The target is a DUF1934 domain-containing protein from Cohnella: MQEQQGNSSKASVRIMLDSTADGEKLSRTMNGEWYYRNNGIYVKYTEVDEGNSVRTLVSWKDGALKVTRRGDAESEQTFALGSRLPGYYSNGQVRLNLDTETTLLRVVADTLPGMDEASDPQPALPLLLEWHYTLWSAEEPAGTFIVRLYAERCEDEAASEAETNQGGTQS

The starting binder is a 115-residue nanobody: QVQLQESGGGLVQAGGSLRLSCAASGSLSGVLAVTWYRQAPGKQREWVATMAIFGKTGYASSVEGRFTLSRDNAKNTVYLQMNSLKPEDTAVYYCNLSKFPGHYWGQGTQVTVSS

Predicted structure:
């Protein structure tokens, strides 16, 4: 069970991630963690597939969205509306410098009622993050993307199964 | 959603050649990398080659100069041309596609190189 205290909050969440790449739609559902701290929203999850894992952190702070991935793939991408920003992708063997040019960036979240008027309302769950971008390598476009991340509070811990090194041995 | 099908494996004599195919059910647009791995019985999966966006390629030292990646965007397919095959190349070969939000794996294709 997670508690919300002071200037920070934390919750277990179910995440629905929809992406469209050049018109092709992909969807994933996973469990993860949601945090609110220092006026930033953070969503963290782990993708595990056939002995590989990638940990993803999505953050929204100061008008920018950042996606950081670590593990068997590494990347950092920053999205700010109307901007083309540098980033990279690496699988440990090959590294690519890739820019993201953001054409839409939207955050929809409930706010906590009754918050002190001395500070901005704290965003809460459920959360929708939506961003649209073009991926660039130098002056060549590599595709257009629409991503929607929806996170809602859930009661179960999902990340514990992602950390198990023998998937068939859980009790 | 994205499905990958490897093909082109089989039995070949040492010194021979095979071409593996990795066909995707969808477009290769927006794909950051297509990577071949192989796994021999009793061994850990090892990296073989990566074709990254815009045709940048990388190869494991054990295959460099013998294996070549190429792609056909109209067929949504990446190829691994394997020349001068050695018994040590015997393995199940898997392709992996890195396309946000995830990584997608094929079922694998067996390559057996007889001496």
């Amino acid at each position: 069970m997670q508690e919300q205290q002071g200037n920070s909050s934390k919750a277990s969440v179910r995440i629905m991630l929809d992406s469209t790449a050049d018109g092709e739609k992909l969807s994933r559902t996973m469990n993860g963690e949601w945090y609110y701290r220092n006026n930033g929203i953070y969503v963290k999850y782990t993708e595990v597939d056939e002995g590989n894992s990638v940990r993803t952190l999505v953050s929204w702070k100061d008008g920018a969205l950042k996606v950081t991935r670590r593990g068997d793939a590494e990347s950092e991408q920053t999205f700010a509306l109307g901007s083309r920003l540098p980033g990279y992708y690496s699988n440990g063997q090959v590294r690519l410098n890739l820019d993201t040019e953001t054409t839409l960036l939207r955050v929809v979240a409930d706010t906590l009622p009754g918050m002190d008027e001395a500070s901005d309302p704290q965003p809460a769950l459920p959360l929708l993050l939506e961003w649209h971008y073009t991926l660039w390598s130098a002056e060549e476009p590599a595709g257009t993307f629409i991503v929607r991340l929806y996170a809602e509070r859930c009661e179960d811990e999902a990340a514990s199964e992602a950390e198990t090194n023998q998937g068939g041995t859980q009790s | 959603q994205v499905q990958l099908q490897e093909s082109g494996g089989g039995l070949v004599q040492a010194g021979g050649s095979l071409r593996l195919s990795c066909a995707a059910s969808g477009s290769l647009s927006g794909v950051l990398a297509v990577t071949w791995y192989r796994q021999a019985p009793g061994k850990q999966r090892e990296w073989v080659a990566t074709m990254a966006i815009f045709g940048k390629t990388g190869y494991a030292s054990s295959v460099e100069g013998r294996f070549t990646l190429s792609r056909d965007n109209a067929k949504n397919t990446v190829y691994l041309q394997m020349n001068s095959l050695k018994p040590e190349d015997t393995a199940v070969y898997y392709c992996n596609l890195s396309k946000f939000p995830g990584h997608y794996w094929g079922q694998g294709t067996q390559v057996t190189v007889s001496s």

The site lay mostly on the target's strands. The binder's CDR1 and CDR2 loops covered a largely hydrophobic patch around target Tyr89, Val94 and Leu96, while CDR3 reached toward target Glu24, Arg28 and Arg69. Numbering is sequential along each chain and follows no antibody scheme. All structures and outcomes here are computed predictions, untested by experiment.

The first variant, G30Y in CDR1, loosened the predicted hold on the target. Binder Gly30 had only grazed target Ala142 and Phe145, and the tyrosine version could not be placed with confidence. A large ring may fit poorly here, though there were no reliable contacts to confirm it. The starting design remained the incumbent, meaning the best so far.

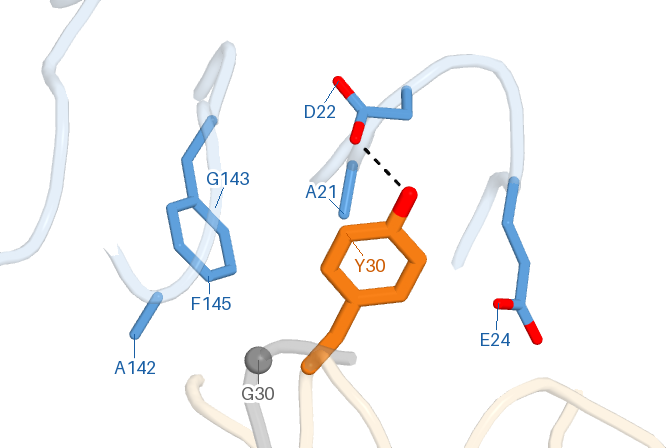
G30Y, with the old side chain gray, the new one orange, and target residues including Asp22, Ala142 and Phe145 blue. Throughout, dashed lines are the polar contacts of just the one model drawn; the text goes by what most predictions agree on, which may be fewer bonds.

The binder bearing A33M and F100P was predicted to stick far better than the incumbent, and both swaps were kept. In CDR1, Ala33 had rested against target Tyr89, whereas methionine also reached Ser90, Asn91, Val94 and Leu96. In CDR3, position 100 traded target Val147 for Tyr89. A long, flexible, nonpolar side chain plausibly fills the hydrophobic patch better than alanine, but the swaps came together and neither can take sole credit.

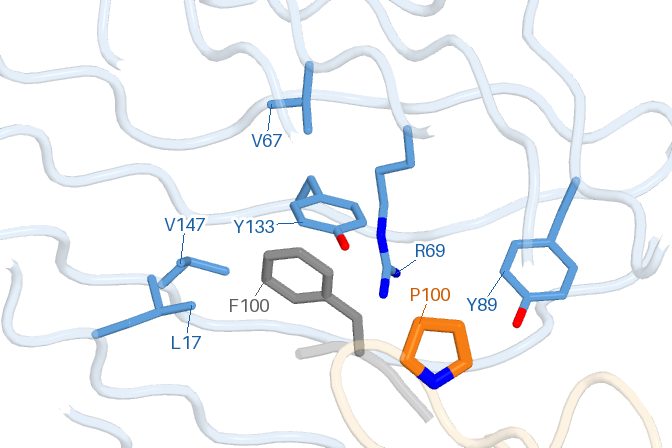
F100P among target residues including Arg69, Tyr89 and Val147.

H103Q in CDR3 made the nanobody bind about the same in the model, so the incumbent stayed. Glutamine replaced histidine's glancing contacts with hydrogen bonds to target Asn52 and Tyr89. Meanwhile, binder Trp105 lost its hydrogen bond to the backbone of target Glu50 and some packing disappeared, so gains and losses may have cancelled.

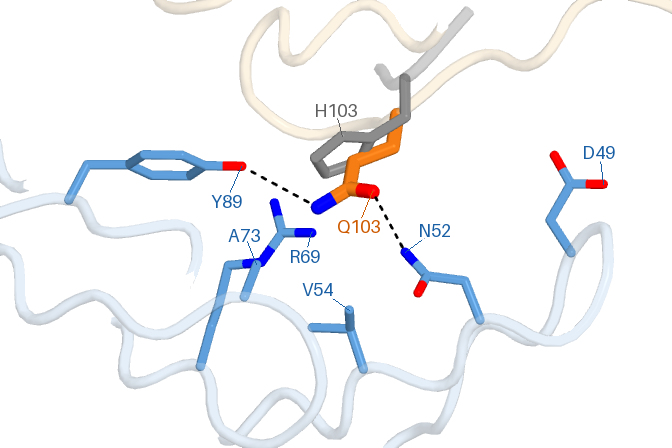
H103Q with target residues including Asp49, Asn52 and Tyr89.

What P101D did was boost predicted binding, and it was carried forward. The CDR3 proline had leaned on target Ser19 and Arg28, while aspartate hydrogen-bonded to Ser19. With target Arg28 and Arg69 nearby, a negative charge probably suits this corner. Binder Pro100 also shifted from target Tyr89 to Phe145, and binder Lys99 lost its salt bridge to target Glu24.

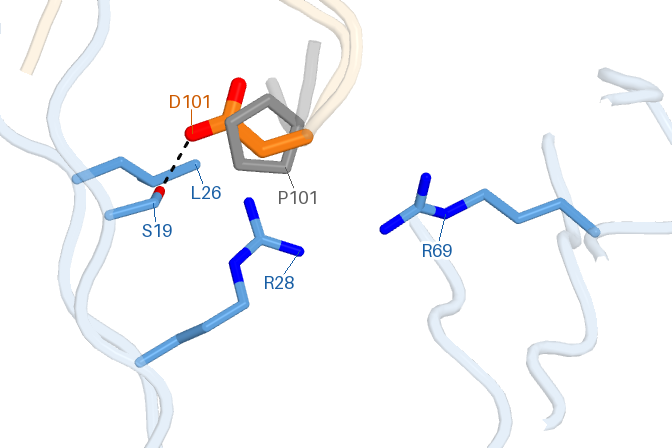
P101D beside target Ser19, Leu26, Arg28 and Arg69.

G58A in CDR2 left the computed grip about as it was, and was not adopted. Glycine and alanine both merely brushed target Val94, so the extra methyl group apparently found little to do.

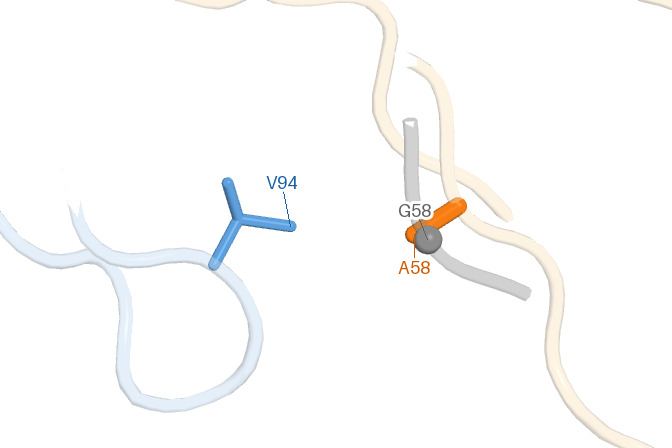
G58A near target Val94.

The variant carrying G26K and S98D was expected to stick worse than the incumbent, and was dropped. In CDR1, Lys26 lay against target Glu24 and Leu26, where glycine had hardly made contact. In CDR3, Asp98 kept serine's packing against target Tyr89 and added a hydrogen bond to it. However, CDR2 lost contacts with target Val94 and Leu96. That loss, or the cost of pulling new charges out of water, may have outweighed the additions.

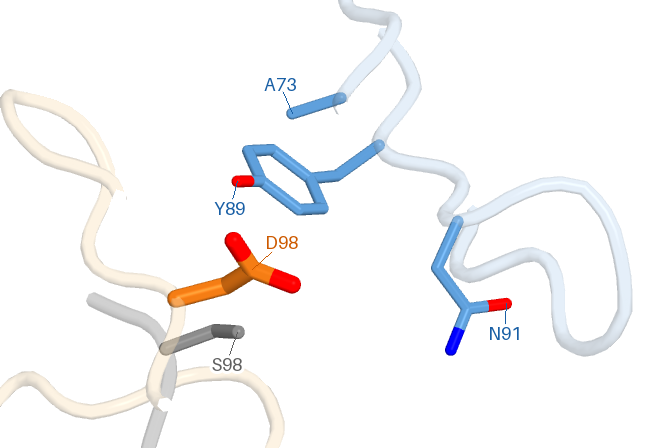
S98D with target Ala73, Tyr89 and Asn91.

I53L made no real difference to modelled binding, so isoleucine stayed. This CDR2 residue had touched target Leu96 and Leu98, and leucine kept only Leu96. Either branched hydrophobic side chain seemed adequate.

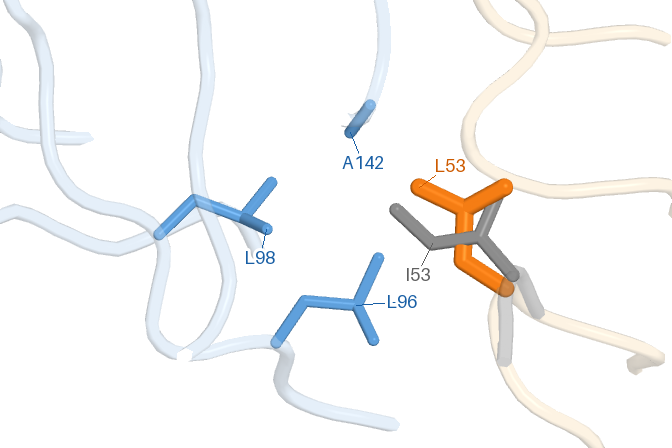
I53L alongside target Leu96, Leu98 and Ala142.

The effect of S27R in CDR1 was to leave predicted binding essentially unchanged, and the incumbent stood. Binder Ser27 had made a backbone hydrogen bond to target Glu24, which arginine scarcely touched despite its opposite charge. Elsewhere, binder Lys99 regained its salt bridge to Glu24 while binder Ser29 lost a hydrogen bond to target Asp22, perhaps an even trade.

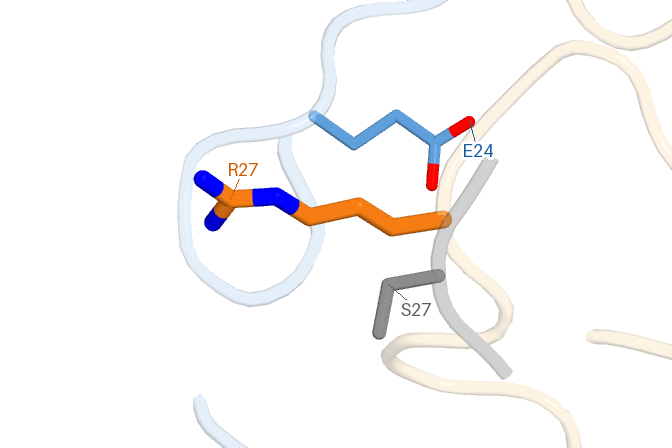
S27R near target Glu24.

M33N with P100I left the predicted hold far looser, and both were discarded. Binder Asn33 only skimmed target Tyr89 and Asn91, giving up methionine's reach to Val94 and Leu96. Binder Ile100 met target Gln77 and Tyr89, but lacked proline's contact with Phe145 and backbone hydrogen bond to Arg69. Binder Thr35 also lost its hydrogen bond to target Asn91. Uncovering the hydrophobic patch is a plausible cause, though this variant could not separate the swaps.

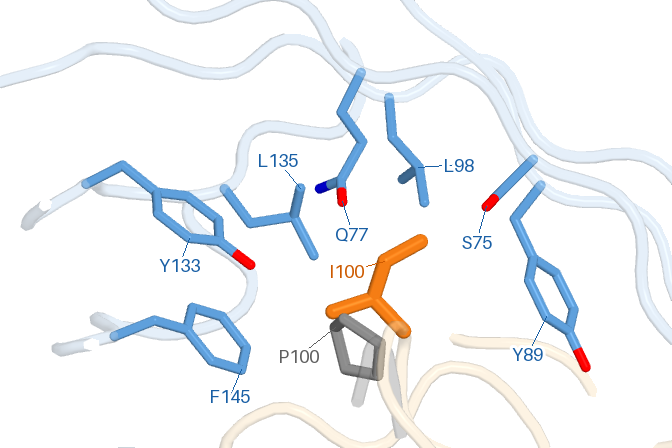
P100I among target residues including Gln77, Tyr89 and Phe145.

With F54K and G102N, the binder was predicted to stick better, and it became the incumbent. In CDR2, Phe54 had sat against target Ser137, Glu140 and Ala142. Lysine still packed against Ser137 and Glu140 and added a salt bridge to the latter, as its hydrocarbon stem and charged tip allow. In CDR3, Asn102 reached target Leu26, where glycine had no lasting contact. Either swap, or both, could explain the gain.

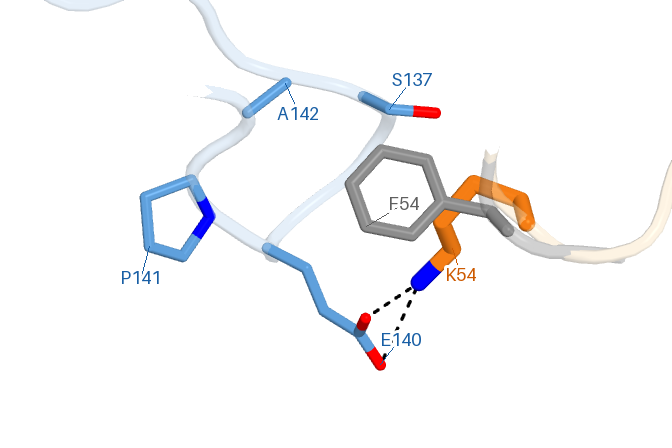
F54K with target Ser137, Glu140, Pro141 and Ala142.

Pairing S98G with P100I made the nanobody bind much as before in the model, and neither was kept. Binder Gly98 largely let go of target Tyr89. Binder Ile100 preserved proline's contacts with target Arg69 and Phe145 and added Gln77, Tyr89 and Leu135, possibly compensating. Isoleucine's being tolerated here suggests, without proving it, that M33N drove the earlier large drop.

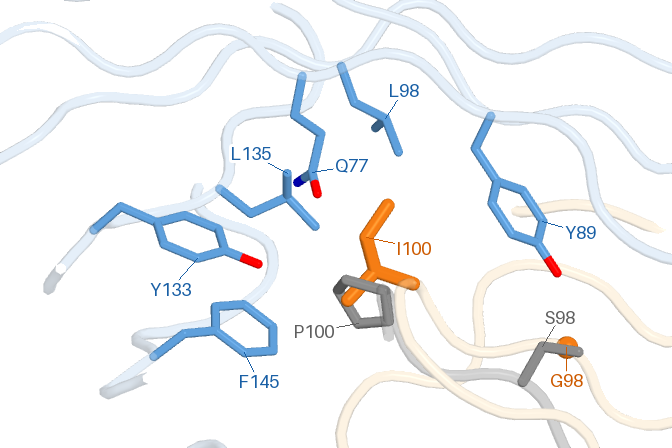
P100I and S98G with target residues including Gln77, Tyr89, Leu135 and Phe145.

What D101F did was reduce computed binding, so aspartate stayed. Phenylalanine retained the backbone hydrogen bond that binder Asp101 now made to target Arg28, and it reached target Trp131 and Val147, but the hydrogen bond to Ser19 was gone. The new nonpolar contacts apparently could not replace an acidic group near the target's arginines.

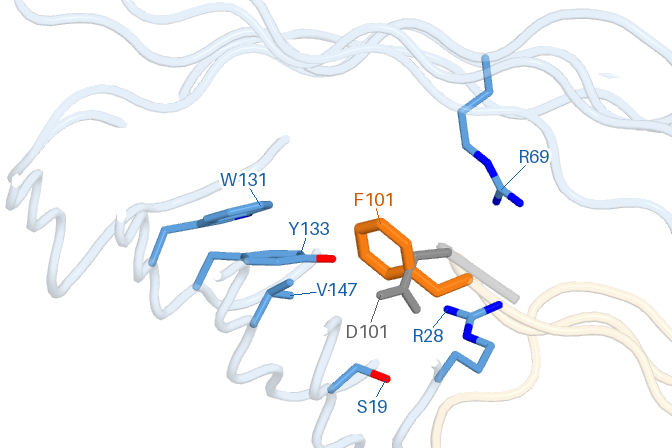
D101F among target residues including Ser19, Arg28, Trp131 and Val147.

G30F weakened the modelled grip and was set aside. In this incumbent, binder Gly30 made a backbone hydrogen bond to target Asp22. Phenylalanine pressed against target Asp22, Ala142 and Gly143, but that bond vanished, as did the one from binder Ser29 to Asp22. Since tyrosine had also fared worse, this stretch of CDR1 probably benefits from glycine's small size or backbone freedom.

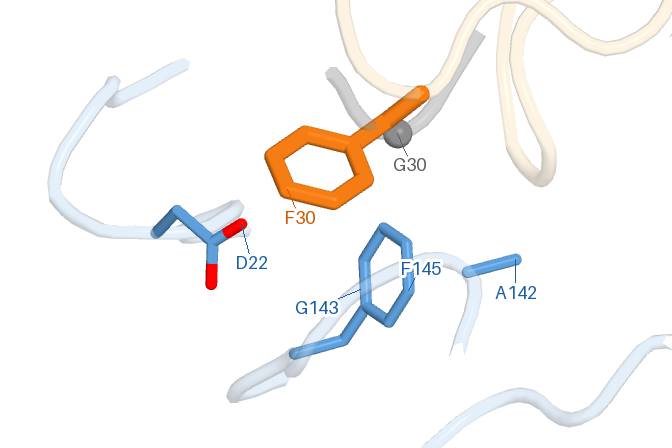
G30F beside target Asp22, Ala142, Gly143 and Phe145.

The binder bearing L32N and T35S in CDR1 was predicted to stick far worse, and the incumbent stood. Binder Leu32 had nestled against target Tyr89, Leu98 and Leu135, whereas asparagine found no stable partner. Position 35 kept its hydrogen bond to target Asn91, but the loop lost its bonds to target Asp22. The contacts point toward the missing leucine, although neither swap was tried alone.

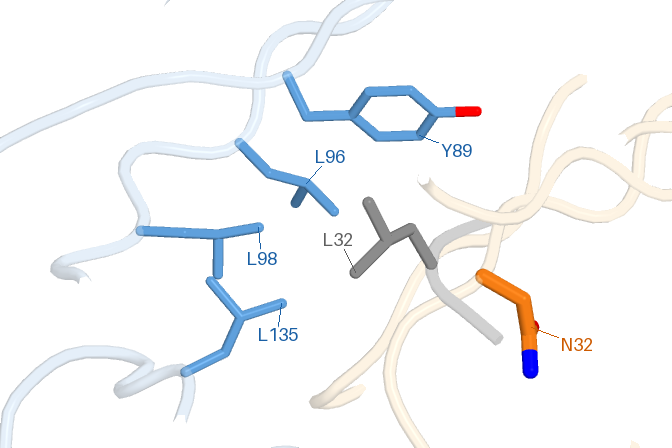
L32N with target Tyr89, Leu96, Leu98 and Leu135.

M33Q and Y104W together made predicted binding worse, and were not retained. Binder Gln33 still lay against target Tyr89 and Asn91, but exchanged methionine's packing against Val94 and Leu96 for hydrogen bonds to Asn91 and the Val94 backbone. In CDR3, either ring at position 104 only grazed target Leu26. Both polar replacements for Met33 had now appeared in losing pairs, which suggests that this patch prefers nonpolar coverage.

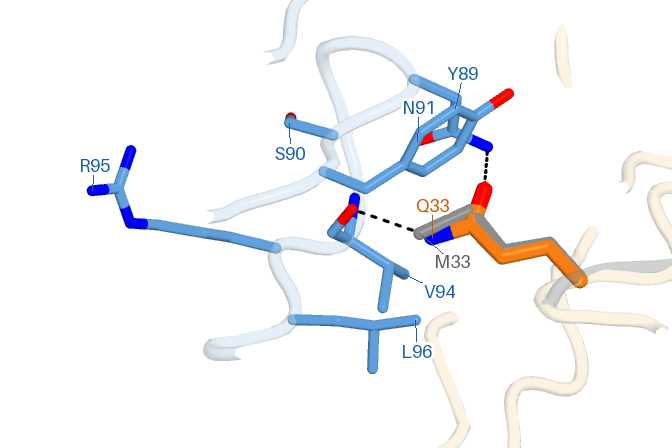
M33Q among target residues including Tyr89, Asn91, Val94 and Leu96.

The effect of K99L in CDR3 was to boost predicted binding, and it was kept. Lysine had rested on target Ala21, while leucine made only faint contact with Ala21 and Tyr89, so its own contacts do not explain the gain. Binder Asp101 acquired a hydrogen bond to target Tyr133, hinting that the loop may have settled differently.

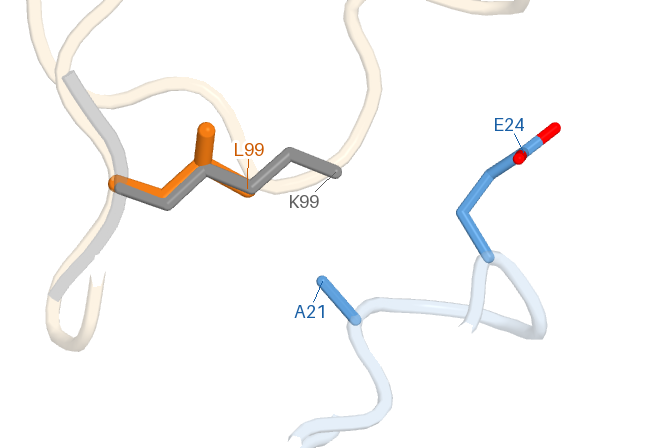
K99L near target Ala21 and Glu24.

That variant was the best overall. It carried A33M, F54K, K99L, F100P, P101D and G102N, had a confidently modelled interface, and was predicted to bind far better than the start.

Its sequence is: QVQLQESGGGLVQAGGSLRLSCAASGSLSGVLMVTWYRQAPGKQREWVATMAIKGKTGYASSVEGRFTLSRDNAKNTVYLQMNSLKPEDTAVYYCNLSLPDNHYWGQGTQVTVSS

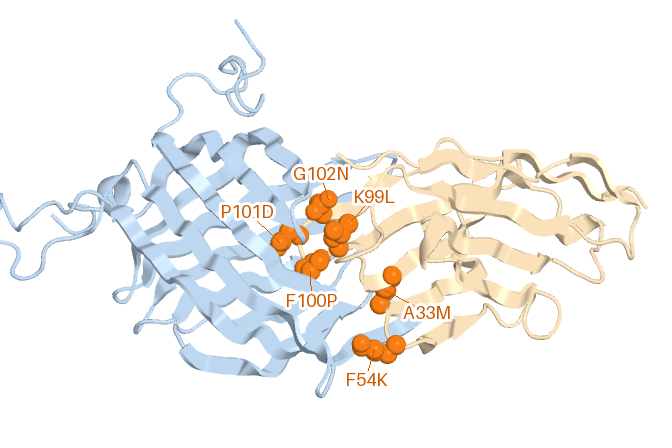
The whole final complex, with the target pale blue, the binder pale orange, and side chains that differ from the start as orange spheres.

For this target, the predictions favor hydrophobic side chains at binder positions 32 and 33, where leucine and methionine together covered target Tyr89, Val94, Leu96, Leu98 and Leu135. Beside them, binder Thr35 and Thr50 hydrogen-bonded to target Asn91. They also favor an acid at binder position 101, which ended with a salt bridge to target Arg69 and a hydrogen bond to Tyr133, and leucine over lysine at binder position 99. Binder Pro100 against target Phe145, binder Lys54 against target Glu140 and binder Asn102 against target Leu26 all belong to the favored design, though each arrived with a partner swap.

The predictions argue against aromatic rings at binder position 30, phenylalanine at 101 and, on the evidence of paired swaps, polar amides at 32 or 33. Changes at 27, 53, 58 and 103 mattered little. Extra contacts alone were a poor guide: the favored binder kept the hydrophobic patch covered and placed complementary charges around it.